Q: What is the starting design, and how does it sit on its target?

A: It is a nanobody against a GNAT family acetyltransferase, with both chains numbered sequentially rather than by an antibody scheme.

Target sequence: MEIKEEKSRLVLLNAEEEIGEMTWSDAGPDIMIIDHTFVDPAYRGQKLAEKLVSTGVEIARRDGKKVIPLCPYAKKEFERKPEYQDVLRK

Starting nanobody: QVQLVESGGGLVQAGGSLRLSCAASGSISSIKVSGWYRQAPGKERELVAAISNKDGSEYYADSVKGRFTISRDNAKNTVYLQMNSLKPEDTAVYYCAAFDVKAGKIYWGQGTQVTVSS

Every structure and binding outcome here is computed, not measured. The binder's CDR2 lies along the target's Ile68, Leu70 and Pro72, with hydrogen bonds to His36, Lys75 and Lys90. CDR1 meets the target's Asp35 and Leu70, while CDR3 covers Ser25, Ala27 and Ile33. The framework reaches the target's Ala27 and Lys90.

Q: The first variant changes valine 33 to threonine in CDR1 and lysine 54 to tryptophan in CDR2. Does it or the starting baseline bind more tightly?

A: The baseline, by prediction. Thr33 keeps valine's contact with target Leu70 but loses Asp35. Trp54 rests against target His36, where lysine made a hydrogen bond. Either loss could be responsible.

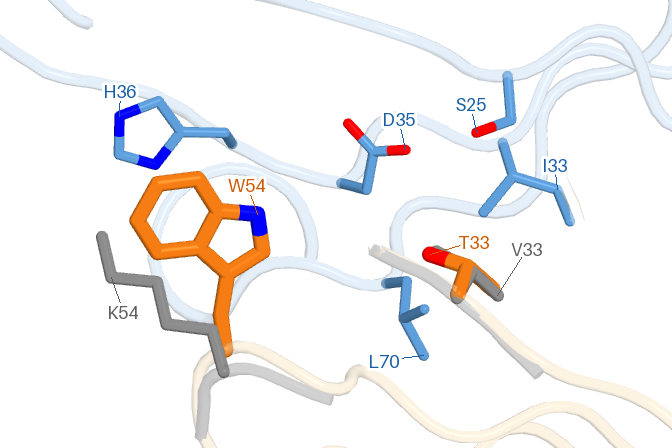
Valine 33 to threonine and lysine 54 to tryptophan near target Asp35, His36 and Leu70, with old side chains gray, new ones orange and target residues blue. Only one of the repeated predictions is pictured each time, with dashes for its possible hydrogen bonds; some don't hold up in repeat predictions, and the text doesn't count them.

Q: How would binding shift with tyrosine 59 to threonine, in CDR2?

A: It is predicted to weaken sharply. Tyrosine lies against target Ile68 and hydrogen-bonds to the Lys90 backbone. Threonine touches Ile68 and Leu70 but loses that bond, and binder Asp55 leaves target Pro72. This short, branched side chain seems a poor substitute, even though binder Leu47 now reaches target Ile68.

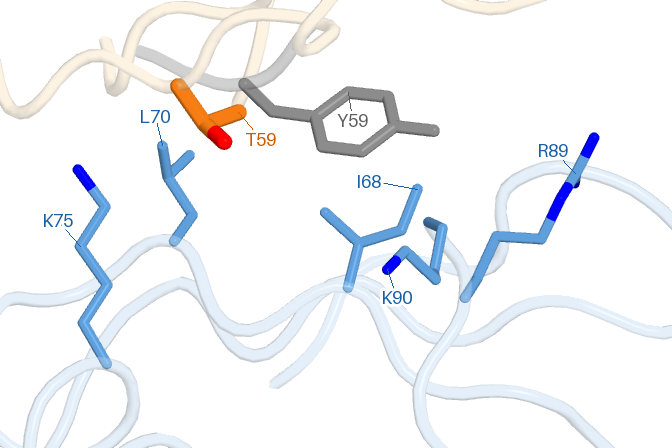
Tyrosine 59 to threonine, with target Ile68, Leu70 and Lys90.

Q: Is serine 52 to asparagine, also in CDR2, affinity-enhancing, affinity-reducing or neutral?

A: Affinity-enhancing in the prediction, so it becomes the baseline. Serine simply rests against target Leu70. Asparagine keeps that contact and hydrogen-bonds to the backbones of Asp35 and Leu70, while binder Tyr59 gains target Arg89. The longer amide probably reaches backbone groups that serine cannot.

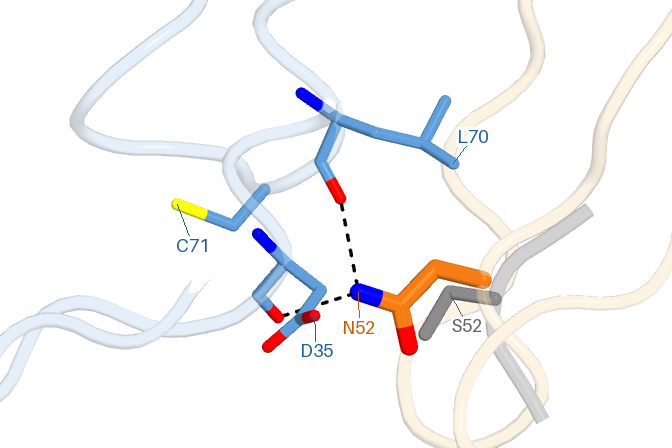
Serine 52 to asparagine, with target Asp35, Leu70 and Cys71.

Q: Gain, loss or no change from isoleucine 51 to valine, tyrosine 59 to arginine and, in CDR3, phenylalanine 99 to tyrosine?

A: A large predicted loss. In the baseline, Ile51 grazes target Leu70, Tyr59 spans Ile68, Arg89 and Lys90, and Phe99 covers Ser25, Ala27 and Ile33. The variant cannot be placed reliably, so its contacts offer no explanation. Arginine might be repelled by the target's Arg89 and Lys90, but that is conjecture.

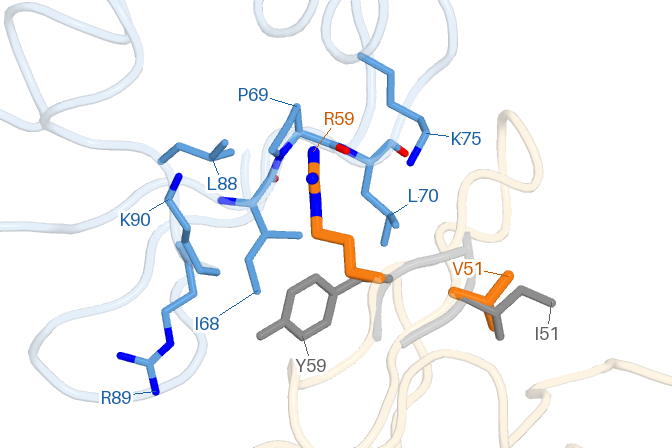
Tyrosine 59 to arginine and isoleucine 51 to valine, overlaid on the earlier pose near target Ile68, Leu70, Arg89 and Lys90.

Q: What's the verdict on alanine 50 to methionine, aspartate 55 to methionine and serine 57 to valine, all in CDR2?

A: Unfavorable, with weaker binding expected. Met50 reaches target Ile33 and Ile68, where alanine only skimmed Leu70. Met55 stays on target Pro72, and Val57 adds Cys71 and Pro72 to serine's Leu70 contact. However, the binder loses its hydrogen bonds from Tyr37 to target Ala27 and from Glu58 to target Lys75, and its Val33 leaves target Asp35. The added bulk may shift the fit, though no single change can be blamed.

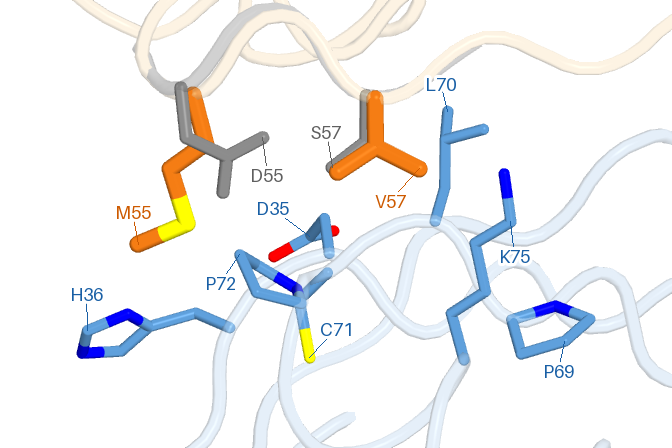
Serine 57 to valine and aspartate 55 to methionine, with target Leu70, Cys71 and Pro72.

Q: Which binds more tightly, the baseline or a variant with aspartate 55 to valine and tyrosine 59 to valine?

A: The baseline, by a wide predicted margin. Val55 still meets target Pro72, but Val59 touches only Leu70, giving up Ile68, Arg89 and Lys90. Binder Tyr37 also loses its bond to target Ala27. The resemblance to threonine at 59 suggests that a short, branched residue there is the problem.

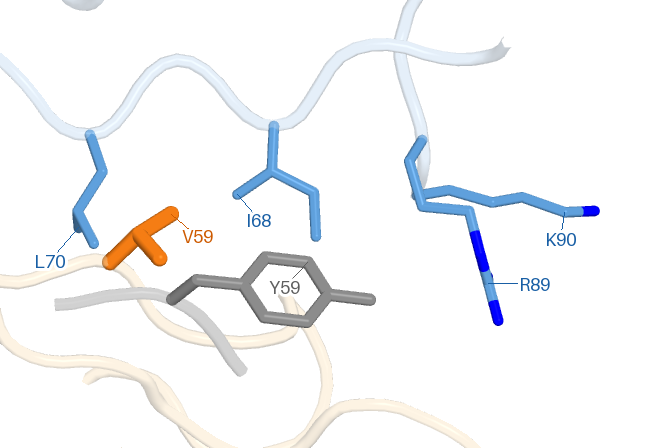
Tyrosine 59 to valine, with target Ile68, Leu70, Arg89 and Lys90.

Q: How would binding respond to aspartate 55 to threonine with glutamate 58 to tyrosine?

A: It would likely weaken, according to the prediction. Threonine preserves the contact with target Pro72. Tyr58 only brushes target Leu70 and Lys75, and glutamate's backbone hydrogen bond to Lys75 is gone. Removing two acidic residues near that lysine might also cost electrostatic attraction.

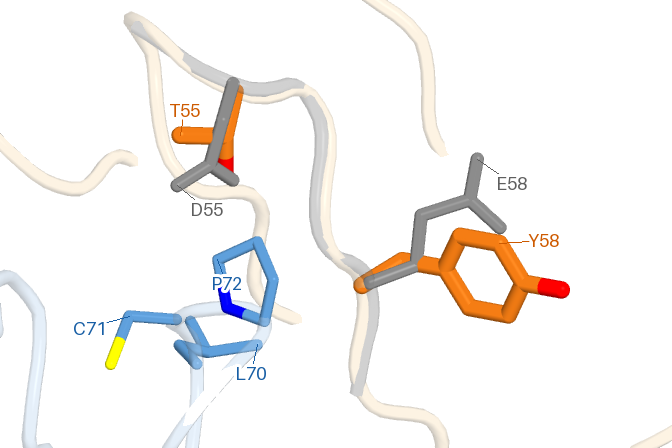
Aspartate 55 to threonine and glutamate 58 to tyrosine, with target Leu70, Cys71 and Pro72.

Q: How would you classify asparagine 52 to proline with tyrosine 59 to leucine?

A: Strongly affinity-reducing as modelled. No dependable pose emerges, so the cause is uncertain. Proline lacks the amide that bonds to the target's Asp35 and Leu70 backbones and may distort CDR2. Leucine has no hydroxyl to offer target Lys90.

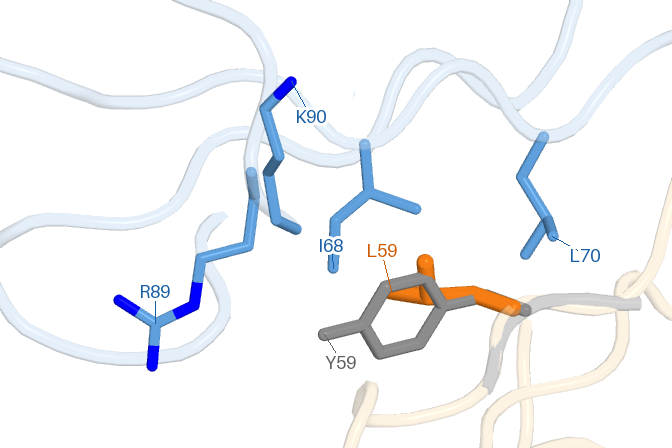
Tyrosine 59 to leucine, overlaid on the earlier pose near target Ile68, Leu70, Arg89 and Lys90.

Q: Is it a gain or a loss to combine valine 33 to leucine, aspartate 55 to proline and tyrosine 59 to asparagine?

A: A large computed loss. Binder Leu33 keeps target Ile33 but drops Asp35 and Leu70. Pro55 leaves target Pro72 and finds no stable partner, and Asn59 retains only Ile68. Binder Asn52 and Ser57 also lose interactions with target Leu70, suggesting a general loosening around that leucine.

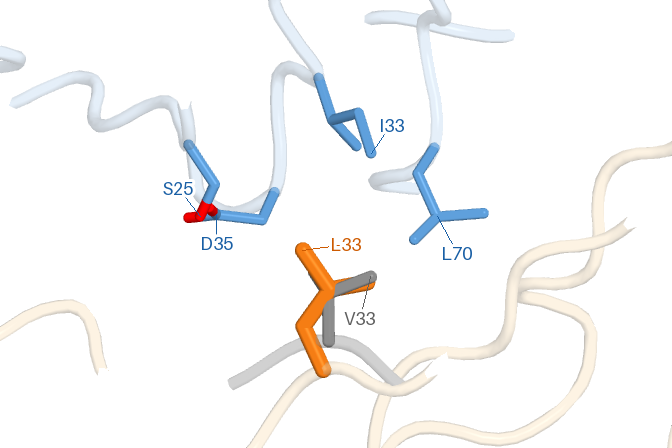
Valine 33 to leucine, with target Ile33, Asp35 and Leu70.

Q: What's the verdict on valine 33 to glutamine alone?

A: Very unfavorable, with much weaker predicted binding. Glutamine keeps valine's contacts with target Ile33, Asp35 and Leu70 and adds hydrogen bonds to Ser25 and Asp35, so the contacts do not explain the result. Perhaps a compact, nonpolar residue fits best here, and burying an amide costs more than its bonds repay.

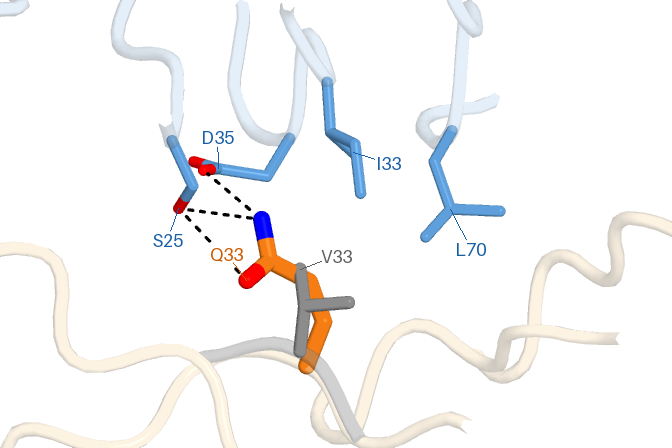
Valine 33 to glutamine, with target Ser25, Ile33, Asp35 and Leu70.

Q: Compare the baseline with aspartate 55 to tyrosine plus serine 57 to valine. Which binds more tightly?

A: The variant is predicted to, and both changes carry forward. Aspartate touched only target Pro72, whereas Tyr55 adds Cys71 and a hydrogen bond to His36. Val57 extends from target Leu70 to Cys71, Pro72 and Lys75. Better coverage of this largely nonpolar patch plausibly outweighs losing binder Glu58's bond to target Lys75. Val57 also appeared in a weaker variant, so the credit goes to the pair.

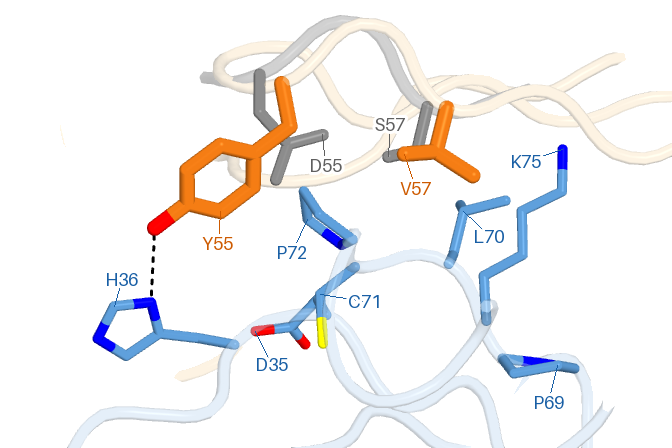
Serine 57 to valine and aspartate 55 to tyrosine, with target His36, Leu70, Cys71, Pro72 and Lys75.

Q: How would binding shift with lysine 32 to arginine in CDR1, plus phenylalanine 99 to leucine and valine 101 to glycine in CDR3?

A: It is expected to strengthen, making this the baseline. Lysine merely touched target Asp35, while arginine's broad charged group forms a salt bridge with it and hydrogen-bonds to Thr23. Leu99 keeps target Ser25 and Ala27 but releases Ile33. Val101 made only glancing contacts, whereas Gly101 bonds through its backbone to target Ser8, as binder Ala103 now does to Lys7. Glycine may let the loop settle closer, but the three contributions cannot be separated.

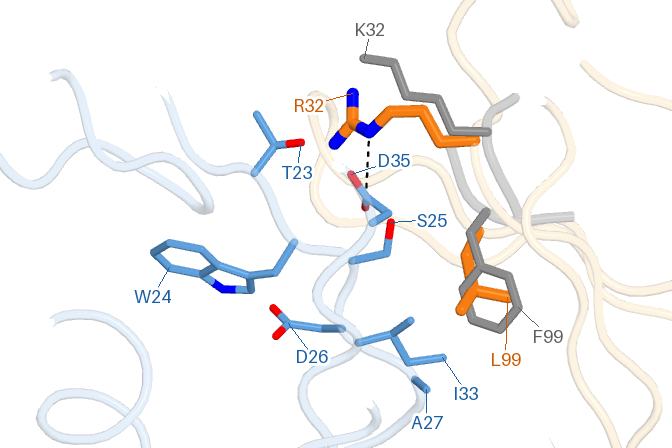
Phenylalanine 99 to leucine and lysine 32 to arginine, with target Thr23, Ser25, Ala27, Ile33 and Asp35.

Q: Is tyrosine 55 to glutamine enhancing, reducing or neutral?

A: About neutral in the prediction, and tyrosine stays. Glutamine holds target Pro72 but loses Cys71 and the His36 bond, and binder Ala103 lets go of target Lys7. Those interactions appear dispensable in this setting.

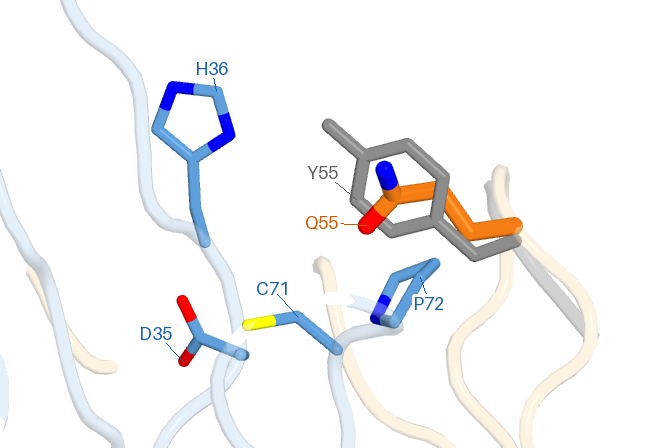
Tyrosine 55 to glutamine, with target His36, Cys71 and Pro72.

Q: Gain, loss or no change from tyrosine 59 to glycine?

A: Essentially no predicted change, so the baseline stands. Glycine gives up target Ile68, Arg89 and Lys90 and scarcely reaches Leu70, and binder Gly101 loses its bond to target Ser8. New backbone hydrogen bonds, from binder Leu47 to target Arg89 and binder Glu58 to target Lys75, may compensate. Tyrosine is therefore not indispensable. Glycine may permit an adjustment that other replacements do not, or this later baseline may be more tolerant.

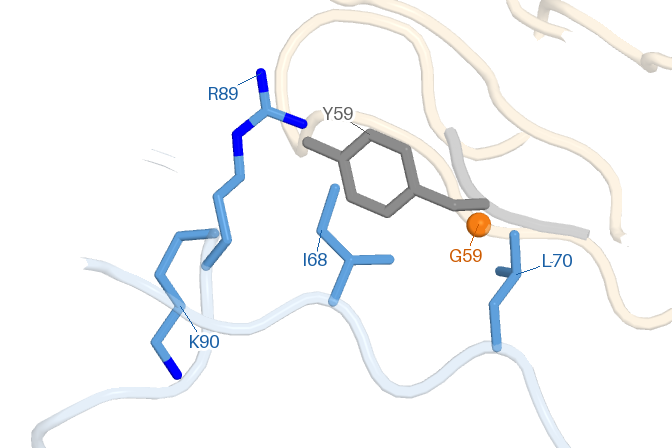
Tyrosine 59 to glycine, with target Ile68, Leu70, Arg89 and Lys90.

Q: What's the verdict on valine 57 to tyrosine, glycine 101 to threonine and, in CDR3, isoleucine 106 to leucine?

A: Unfavorable, with far weaker binding predicted. Tyr57 adds target Lys75 to valine's present contacts, and Leu106 stays on Ala27. Thr101 trades the bond to target Ser8 for bonds to Ser25 and Asp35. Elsewhere, the binder's Val33, Asp62 and Ala103 lose the target's Leu70, Lys90 and Lys7, respectively. The larger side chains may displace the binder, though the culprit is unclear.

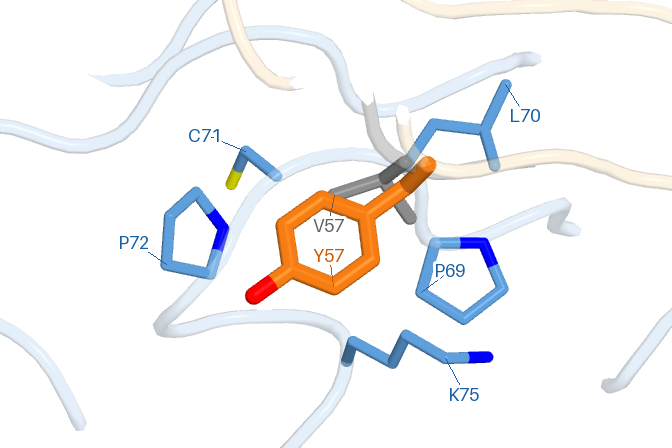
Valine 57 to tyrosine, with target Leu70, Cys71, Pro72 and Lys75.

Q: Which binds more tightly, the baseline or leucine 99 to glycine with glycine 101 to alanine?

A: The baseline, as modelled. Gly99 loses target Ala27 and only grazes Ser25. Ala101 skims target Trp24 and Ser25, and the CDR3 bonds to Ser8 and Lys7 disappear. Lost packing at 99, an added methyl group at 101, or both may unseat the loop.

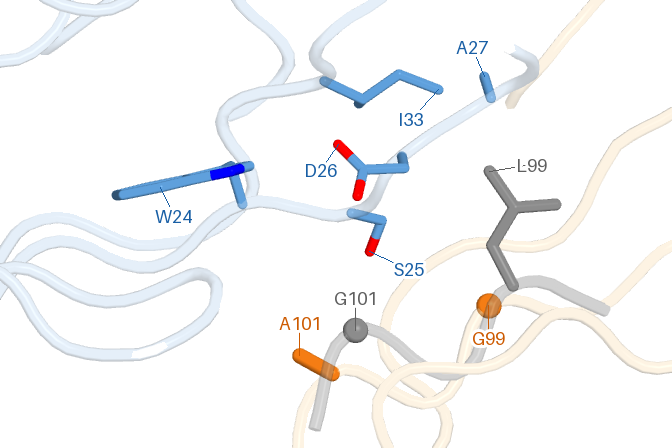
Leucine 99 to glycine and glycine 101 to alanine, with target Trp24, Ser25 and Ala27.

Q: Which design comes out best overall?

A: The one carrying Arg32, Asn52, Tyr55, Val57, Leu99 and Gly101. It is predicted to bind far better than the start, with a confidently modelled interface.

Final nanobody: QVQLVESGGGLVQAGGSLRLSCAASGSISSIRVSGWYRQAPGKERELVAAINNKYGVEYYADSVKGRFTISRDNAKNTVYLQMNSLKPEDTAVYYCAALDGKAGKIYWGQGTQVTVSS

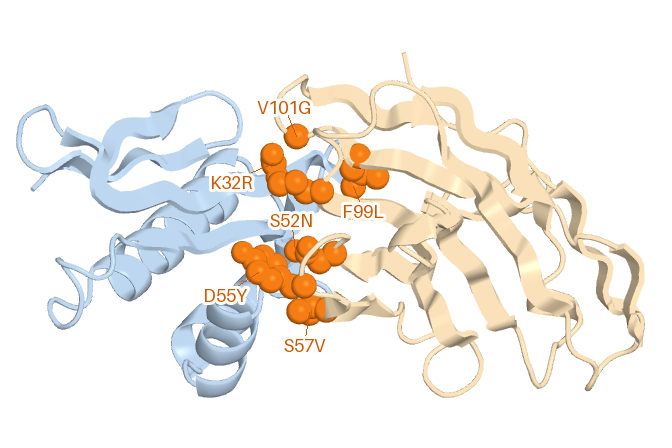
The whole final complex, with the target pale blue, the binder pale orange and side chains that differ from the start as orange spheres.

Q: What does this target want from a binder?

A: The predictions favor a close fit around the target's Asp35 and Leu70, with a compact valine at binder position 33 and an asparagine at 52 to bond to the backbone. Asn52 is the only improvement isolated as a single change. The rest are favored as groups: Tyr55 with Val57 over the target's Cys71 and Pro72, and Arg32 at target Asp35 with Leu99 on the neighboring strand and a flexible Gly101 near target Ser8.

Glutamine does about as well at binder position 55. At 59, the predictions favor tyrosine reaching toward target Lys90, and only glycine, tried on a later baseline, matches it. They argue against threonine at 59 and glutamine at 33. Proline at 52 or 55 and side chains added to Gly101 also look risky, though these appear only alongside other changes. Extra contacts or hydrogen bonds do not by themselves mean stronger predicted binding.